# Nanobody substitutions against an SOS response-associated peptidase

The target is the SOS response-associated peptidase from Alkalibacillus.

Target sequence: MCGRFTLTVGPDMLAKRFEPDGTIAWEPSYNVAPTQDVIAVVNDGEQNRIGQMSWGLIPSWAKDESMRHNMINARLETADQKPSYKKLLAKRRCLIVADSFYEWMKIDGQKQPVRIYSPDQELFTFAGLWDRWQTEAGEKVTCTILTKEANDDMAEIHHRMPVMLRADQEQEWINFAQQDASDMKDWLYTQKDLPLTYDVVSTYVNNPKHNDPSCIDPVNL

Starting nanobody, numbered sequentially: QVQLQESGGGLVQAGGSLRLSCTASGRTSILRIVGWFRQAPGKEREFVATVYLLSGRTDYADSVKGRFTISRDNAKNTVYLQMNSLKPEDTAVYYCAAKTTITGRGEEAYDYWGQGTQVTVSS

Co-folded model of the target and the binder:
Amino acid sequence: MCGRFTLTVGPDMLAKRFEPDGTIAWEPSYNVAPTQDVIAVVNDGEQNRIGQMSWGLIPSWAKDESMRHNMINARLETADQKPSYKKLLAKRRCLIVADSFYEWMKIDGQKQPVRIYSPDQELFTFAGLWDRWQTEAGEKVTCTILTKEANDDMAEIHHRMPVMLRADQEQEWINFAQQDASDMKDWLYTQKDLPLTYDVVSTYVNNPKHNDPSCIDPVNL
Amino acid sequence: QVQLQESGGGLVQAGGSLRLSCTASGRTSILRIVGWFRQAPGKEREFVATVYLLSGRTDYADSVKGRFTISRDNAKNTVYLQMNSLKPEDTAVYYCAAKTTITGRGEEAYDYWGQGTQVTVSS
Repeated sequence: MCGRFTLTVGPDMLAKRFEPDGTIAWEPSYNVAPTQDVIAVVNDGEQNRIGQMSWGLIPSWAKDESMRHNMINARLETADQKPSYKKLLAKRRCLIVADSFYEWMKIDGQKQPVRIYSPDQELFTFAGLWDRWQTEAGEKVTCTILTKEANDDMAEIHHRMPVMLRADQEQEWINFAQQDASDMKDWLYTQKDLPLTYDVVSTYVNNPKHNDPSCIDPVNL
Repeated sequence: QVQLQESGGGLVQAGGSLRLSCTASGRTSILRIVGWFRQAPGKEREFVATVYLLSGRTDYADSVKGRFTISRDNAKNTVYLQMNSLKPEDTAVYYCAAKTTITGRGEEAYDYWGQGTQVTVSS
């Protein structure tokens, strides 16, 4: 399950990659954790928009924030059938920007963090869903990362993997004109996986308050 | 960046055993998976076995299961293929190959290749 990732580039690199209309506020992070803000891209029918969303989905119909802790990921296998996700899969898709993610791999009975990344793309995106939650205090924009059963290669590390997009797949995922949940689910399953590799990293990353380059330093076991 | 050198090939009678070695040199820290492939005369190169360098997970072609064992010694940057109960149809050039990614299954996913070592099994 994807519960920790990195986005270590600054606003200039985000602008070069996604060409946004305005200034992007982002502080590089080596340890993005649930409930924190993430960089997301959506299409509004006229252009792409980039901005921050809070990680941990709060559906528009929710009475309070309690659901968000269980909604940091959404299972692609059933997302077109779940009330919380079906309409979002049809109409509120997003790209969540990252340059690596962490998983805790069992090695010799110990949980060892590894940082997973693509040698082909320094920046990549997770396929995500988003919603607006209205309160008397204001609007909160939240998101979730789609996950799927790990392929045989990724299964060595973890039984689930985030749905990751190659750069040439990103625009179709957020295509405003495409509004069928089952078609988008099926489309994701036909996409070629992003090539992946990993570094073993120290358990320093386990504490989400640790947010510095040491989180991604490779270690040898 | 990485060089792979096979050794241990040779001539053996059917039912015998050989142990192949593959030693990696250069920038070996980028390697994730090592495999063995083989090519018999007039045939396409085929998968034999792989080992995941970190976890030690192994996979085998059906034709060699129970007879061949792949293992690794990360301290020596060496992977071994123990071949037992050899048959004449095991006669081939055996290639060591290595990949820097964890995705992809076919030989096209392998970034580095050795020069090959001949194994000949006489009947």

Every structure and every shift in binding here is a prediction, not a measurement.

## Design 1: Leu54Thr

Q: If the starting nanobody, our first parent, acquires Leu54Thr, which way does predicted binding move?

A: Probably nowhere. Leu54, in CDR2, rests against target Met105, Ile107, Tyr198 and Val200. Threonine reaches only Ile107 and Tyr198, but adds a hydrogen bond to Tyr198 that may offset the lost packing. The parent stays.

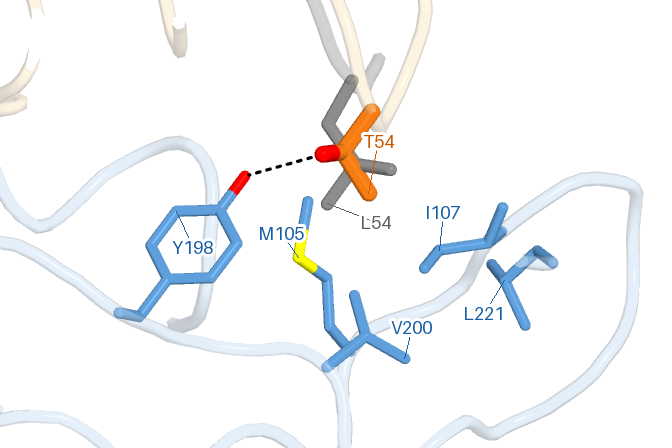
Leu54Thr, with the old side chain gray, the new one orange, and target Met105, Ile107, Tyr198 and Val200 blue. Throughout, dashed lines are the polar contacts of just the one model drawn; only those that persist from model to model count as bonds in the text.

## Design 2: Arg105Glu

Q: If we make Arg105Glu, do we lose affinity?

A: Yes, predicted affinity falls. Arg105, in CDR3, forms a salt bridge with target Asp153. Glutamate would plausibly repel that aspartate, though the variant cannot be placed reliably on the target. Arg105 remains.

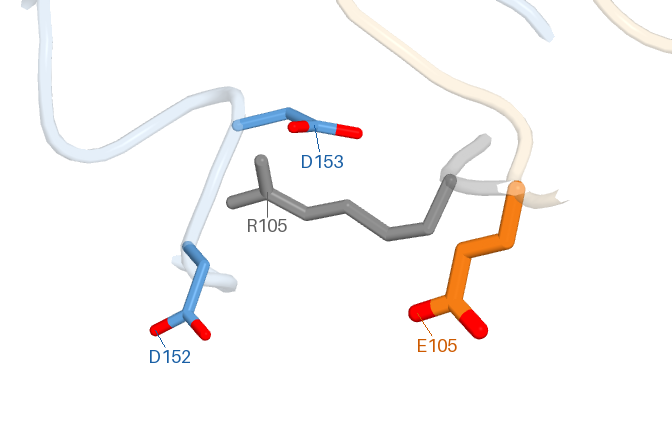
Arg105Glu beside target Asp152 and Asp153.

## Design 3: Ser55His

Q: Does Ser55His improve binding to the target?

A: No, it is a predicted regression. Ser55, in CDR2, touches target Glu156 and hydrogen-bonds to it. A rigid histidine ring may fit poorly here, but no dependable structure shows its contacts. The parent is unchanged.

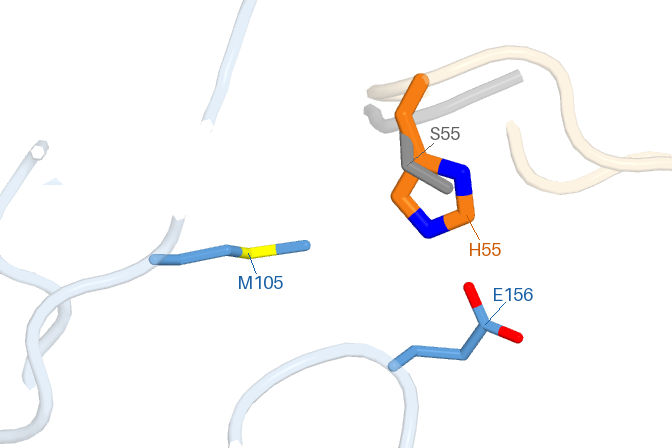
Ser55His near target Met105 and Glu156.

## Design 4: Ile102Phe

Q: Good or bad for binding: Ile102Phe?

A: Good, by a large predicted margin. Ile102, in CDR3, lies against target Met154, Leu196 and Tyr198, with a backbone hydrogen bond to Leu196. Phenylalanine keeps all this and also reaches target Ile116, Asp153, Ile157 and Thr197, suggesting that its ring better fills a largely hydrophobic pocket.

Elsewhere, binder Arg57 trades a hydrogen bond to the backbone of target Asp152 for a salt bridge with Glu156. This design becomes the parent.

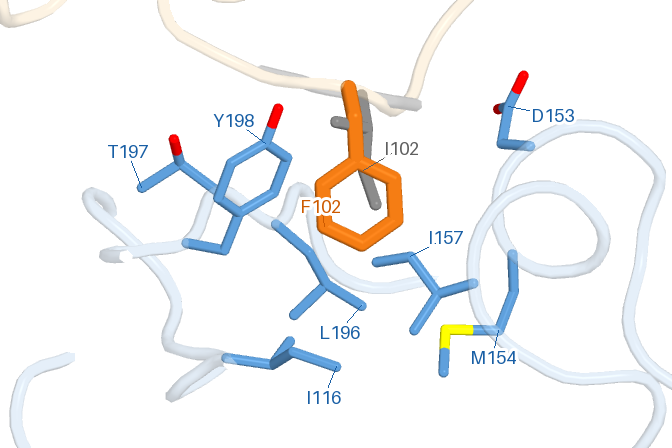
Ile102Phe among target Ile116, Met154, Ile157, Leu196 and Tyr198.

## Design 5: Phe102Met

Q: Quick check on Phe102Met: gain, loss, or wash?

A: A large predicted loss. Methionine keeps the backbone bond and still touches target Ile157, Leu196 and Tyr198, but gives up Ile116, Asp153, Met154 and Thr197. Binder Arg57 also loses its salt bridge. A flexible hydrophobic chain apparently cannot replace the broad ring, so Phe102 stays.

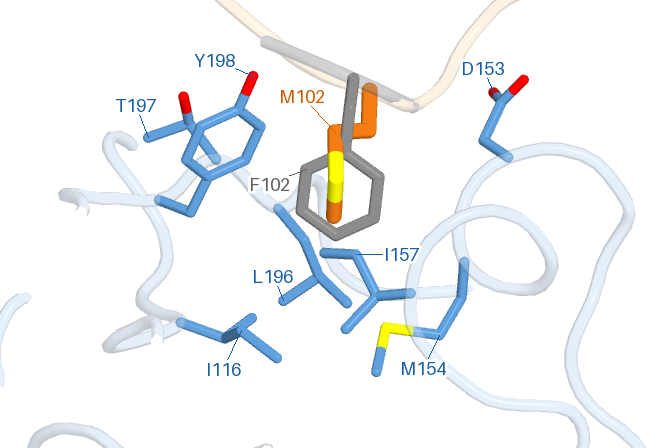
Phe102Met among target Ile116, Met154, Ile157, Leu196 and Tyr198.

## Design 6: Ser55Arg

Q: What is the predicted binding consequence of Ser55Arg?

A: Improvement. Serine offers only a hydrogen bond to target Glu156. Arginine forms a salt bridge with that residue, bonds to its backbone, and lies against target Met105 and Ile107. Its reach and positive charge probably supply what the shorter, mostly neutral histidine cannot. Arg55 joins Phe102 in the parent.

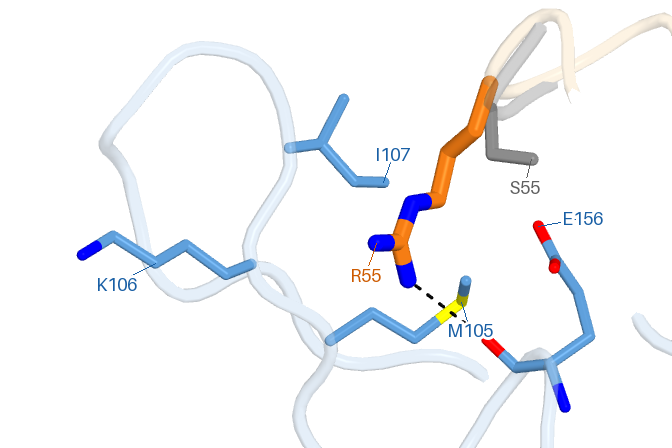
Ser55Arg with target Met105, Lys106, Ile107 and Glu156.

## Design 7: Arg57Ile

Q: Suppose the parent acquires Arg57Ile: which direction would binding move?

A: Sharply downward, the prediction says. Arg57, in CDR2, leans on target Glu156 and pairs with its charge. Isoleucine cannot form that salt bridge, a likely cause, although the variant's position on the target is uncertain. Arg57 is kept.

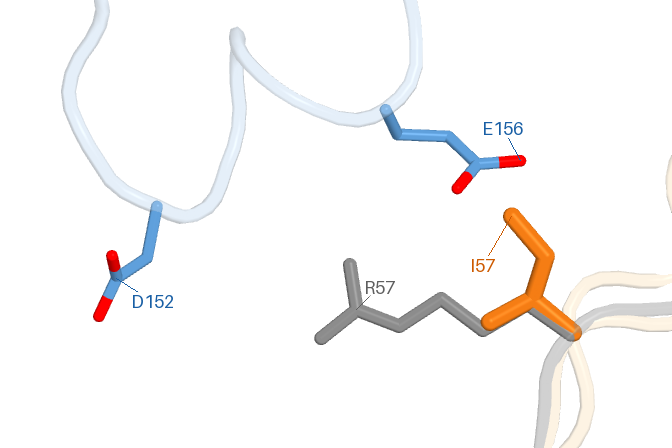
Arg57Ile overlaid on the parent's pose, with target Asp152 and Glu156.

## Design 8: Thr101His

Q: Do we lose affinity by making Thr101His?

A: Yes, computed affinity falls steeply. Thr101, in CDR3, sits against target Pro119 and Leu196. Histidine may be too bulky for this spot, but without a trustworthy model of the complex that remains a guess. Thr101 stays.

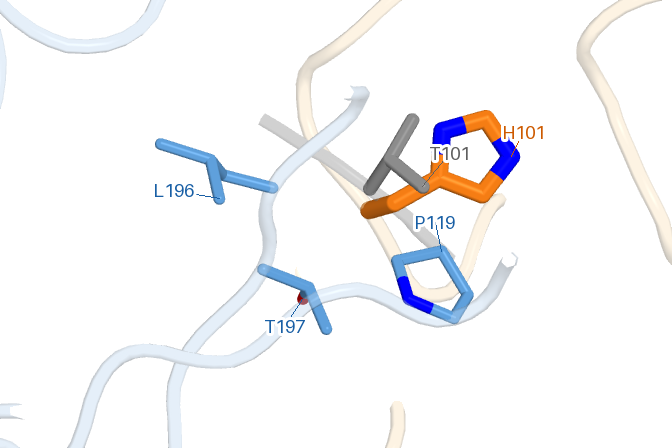
Thr101His beside target Pro119, Leu196 and Thr197.

## Design 9: Tyr52Arg

Q: Does the Tyr52Arg variant represent an improvement in binding?

A: Yes, a predicted improvement. Tyr52, in CDR2, simply rests on target Glu156. Arginine touches both Asp153 and Glu156 and forms salt bridges with each, which probably suits this acidic helix better.

Nearby, binder Leu54 exchanges target Ile107 and Val200 for Glu156 and Ile157, and its backbone gains a hydrogen bond to Tyr198. The parent now carries Arg52, Arg55 and Phe102.

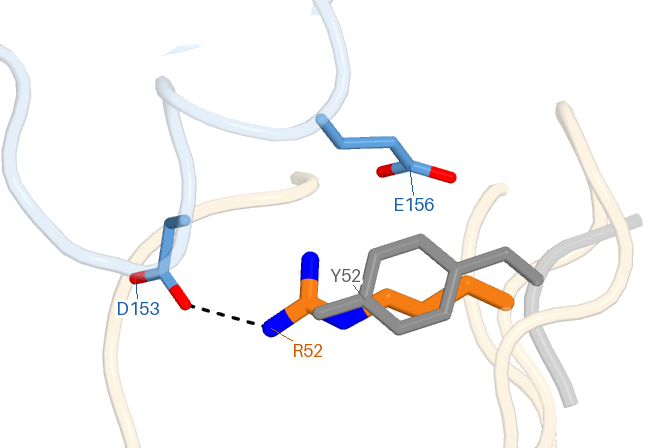
Tyr52Arg with target Asp153 and Glu156.

## Design 10: Arg55Glu

Q: Is Arg55Glu good or bad for binding?

A: Very bad, as modelled. In this parent, Arg55 touches target Met105 and Glu156 and bonds to the backbone of Lys106. Glutamate contacts target Met105 and Ile107 and hydrogen-bonds to Tyr198, but binder Arg52 loses both salt bridges. Another negative charge near the acidic helix seems to disrupt neighboring pairs. Arg55 remains.

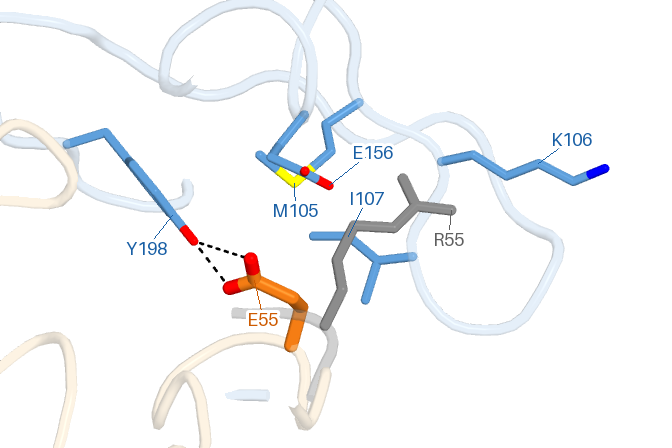
Arg55Glu among target Met105, Lys106, Ile107, Glu156 and Tyr198.

## Design 11: Phe102Met

Q: With Arg52 and Arg55 in place, is Phe102Met a gain, a loss, or a wash?

A: A heavy predicted loss. Methionine holds target Thr197 this time, but still misses the ring's contacts with Ile116, Asp153 and Met154. Binder Leu54 and Gly104 also lose backbone hydrogen bonds. The added arginines do not appear to make the ring dispensable, and Phe102 is kept.

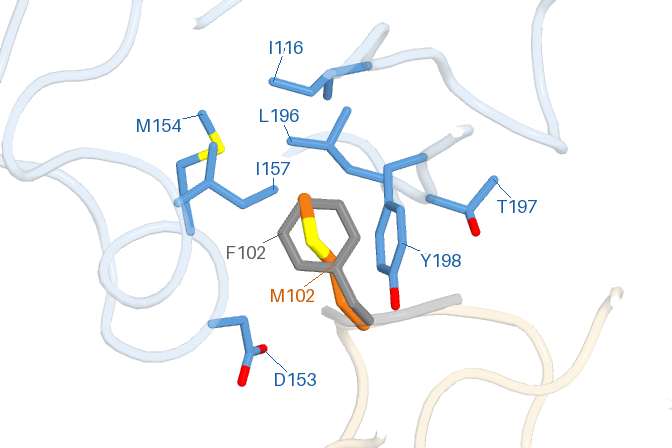
Phe102Met with target Ile116, Asp153, Met154, Thr197 and Tyr198.

## Design 12: Arg32Leu

Q: Which verdict describes the predicted effect of Arg32Leu on binding?

A: Decline, and a steep one. Arg32, in CDR1, engages a target strand: it hydrogen-bonds to Thr197 and the Tyr198 backbone, lies against Tyr198, and forms a salt bridge with Asp199. Leucine's side chain can make none of those polar links, which probably explains the result, though no reliable arrangement emerges for this variant. Arg32 stays.

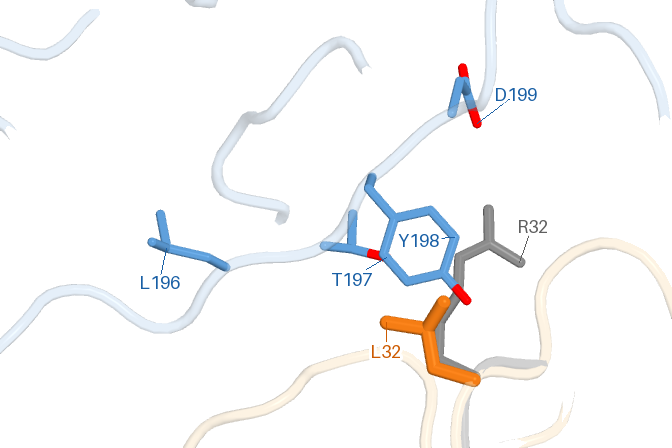
Arg32Leu overlaid on the parent's pose, with target Thr197, Tyr198 and Asp199.

## Design 13: Leu53Ile

Q: If the parent takes on Leu53Ile, where is binding expected to go?

A: Downward, most likely. Either side chain at this CDR2 position only grazes target Tyr198, and the backbone of binder Arg55 even gains a hydrogen bond to target Glu156. The contacts do not explain the decline. Leu53 remains.

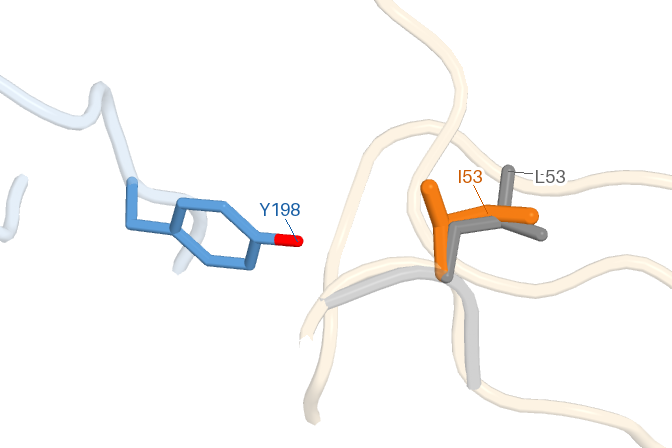
Leu53Ile near target Tyr198.

## Design 14: Leu54Val

Q: If we make Leu54Val, does it cost affinity?

A: Yes, predicted affinity drops sharply. Leu54 now touches target Met105, Glu156, Ile157 and Tyr198. Valine keeps only the packing against Tyr198 and loses the backbone hydrogen bond, while binder Arg57 lets go of target Asp152.

Valine is probably too short. The similarly sized threonine may be tolerated because its hydroxyl can hydrogen-bond, although that comparison involves a different parent. Leu54 stays.

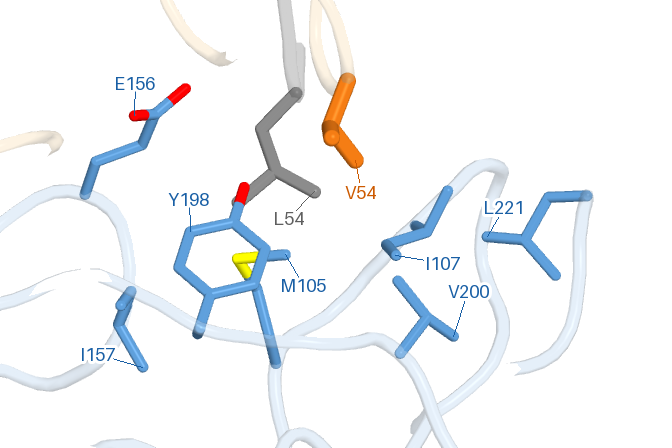
Leu54Val among target Met105, Glu156, Ile157 and Tyr198.

## Design 15: Arg32Met

Q: Is Arg32Met an improvement in binding?

A: No, a large predicted regression. Methionine still lies against target Tyr198, but arginine's hydrogen bonds and its salt bridge with Asp199 disappear. Binder Leu54 also loses much of its packing. Together with Arg32Leu, this suggests that hydrophobic contact alone is insufficient here. Arg32 is kept.

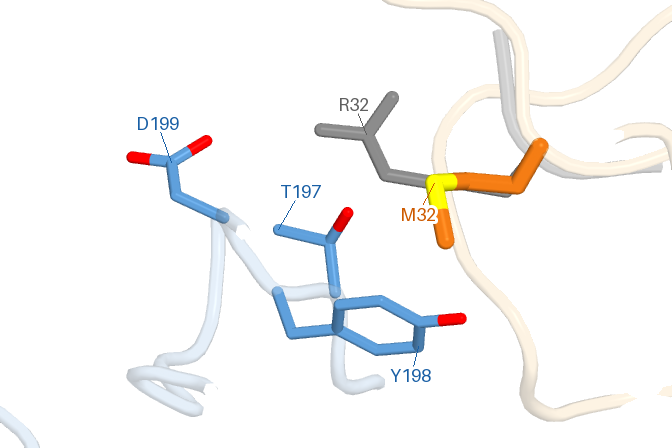
Arg32Met beside target Thr197, Tyr198 and Asp199.

## The final design: Tyr52Arg, Ser55Arg and Ile102Phe

Design 9 is the best overall. Its interface is modelled with confidence, and it is predicted to bind far better than the starting nanobody.

Final sequence: QVQLQESGGGLVQAGGSLRLSCTASGRTSILRIVGWFRQAPGKEREFVATVRLLRGRTDYADSVKGRFTISRDNAKNTVYLQMNSLKPEDTAVYYCAAKTTFTGRGEEAYDYWGQGTQVTVSS

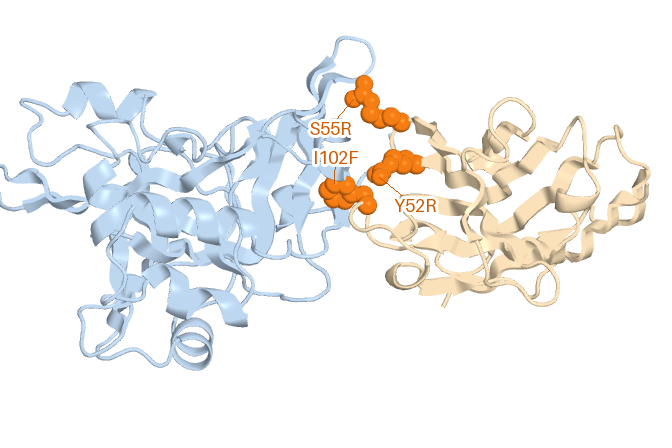
The final complex, with the target pale blue, the binder pale orange, and the side chains from Tyr52Arg, Ser55Arg and Ile102Phe as orange spheres.

## What this target wants from a binder

The predictions favor an aromatic ring at binder position 102, in the pocket lined by target Ile116, Met154, Ile157, Leu196 and Tyr198. Phenylalanine does far better there than isoleucine or methionine.

They also favor long, positive side chains around that pocket. Binder arginines at 52, 55, 57 and 105 face the acidic patch of target Asp152, Asp153 and Glu156, while binder Arg32 holds the target strand from Thr197 to Asp199. Leucine serves well at binder positions 53 and 54, as does threonine at 101.

The binder substitutions to avoid, by these predictions, are glutamate at 55 or 105, hydrophobic replacements for Arg32 or Arg57, histidine at 55 or 101, isoleucine at 53 and valine at 54.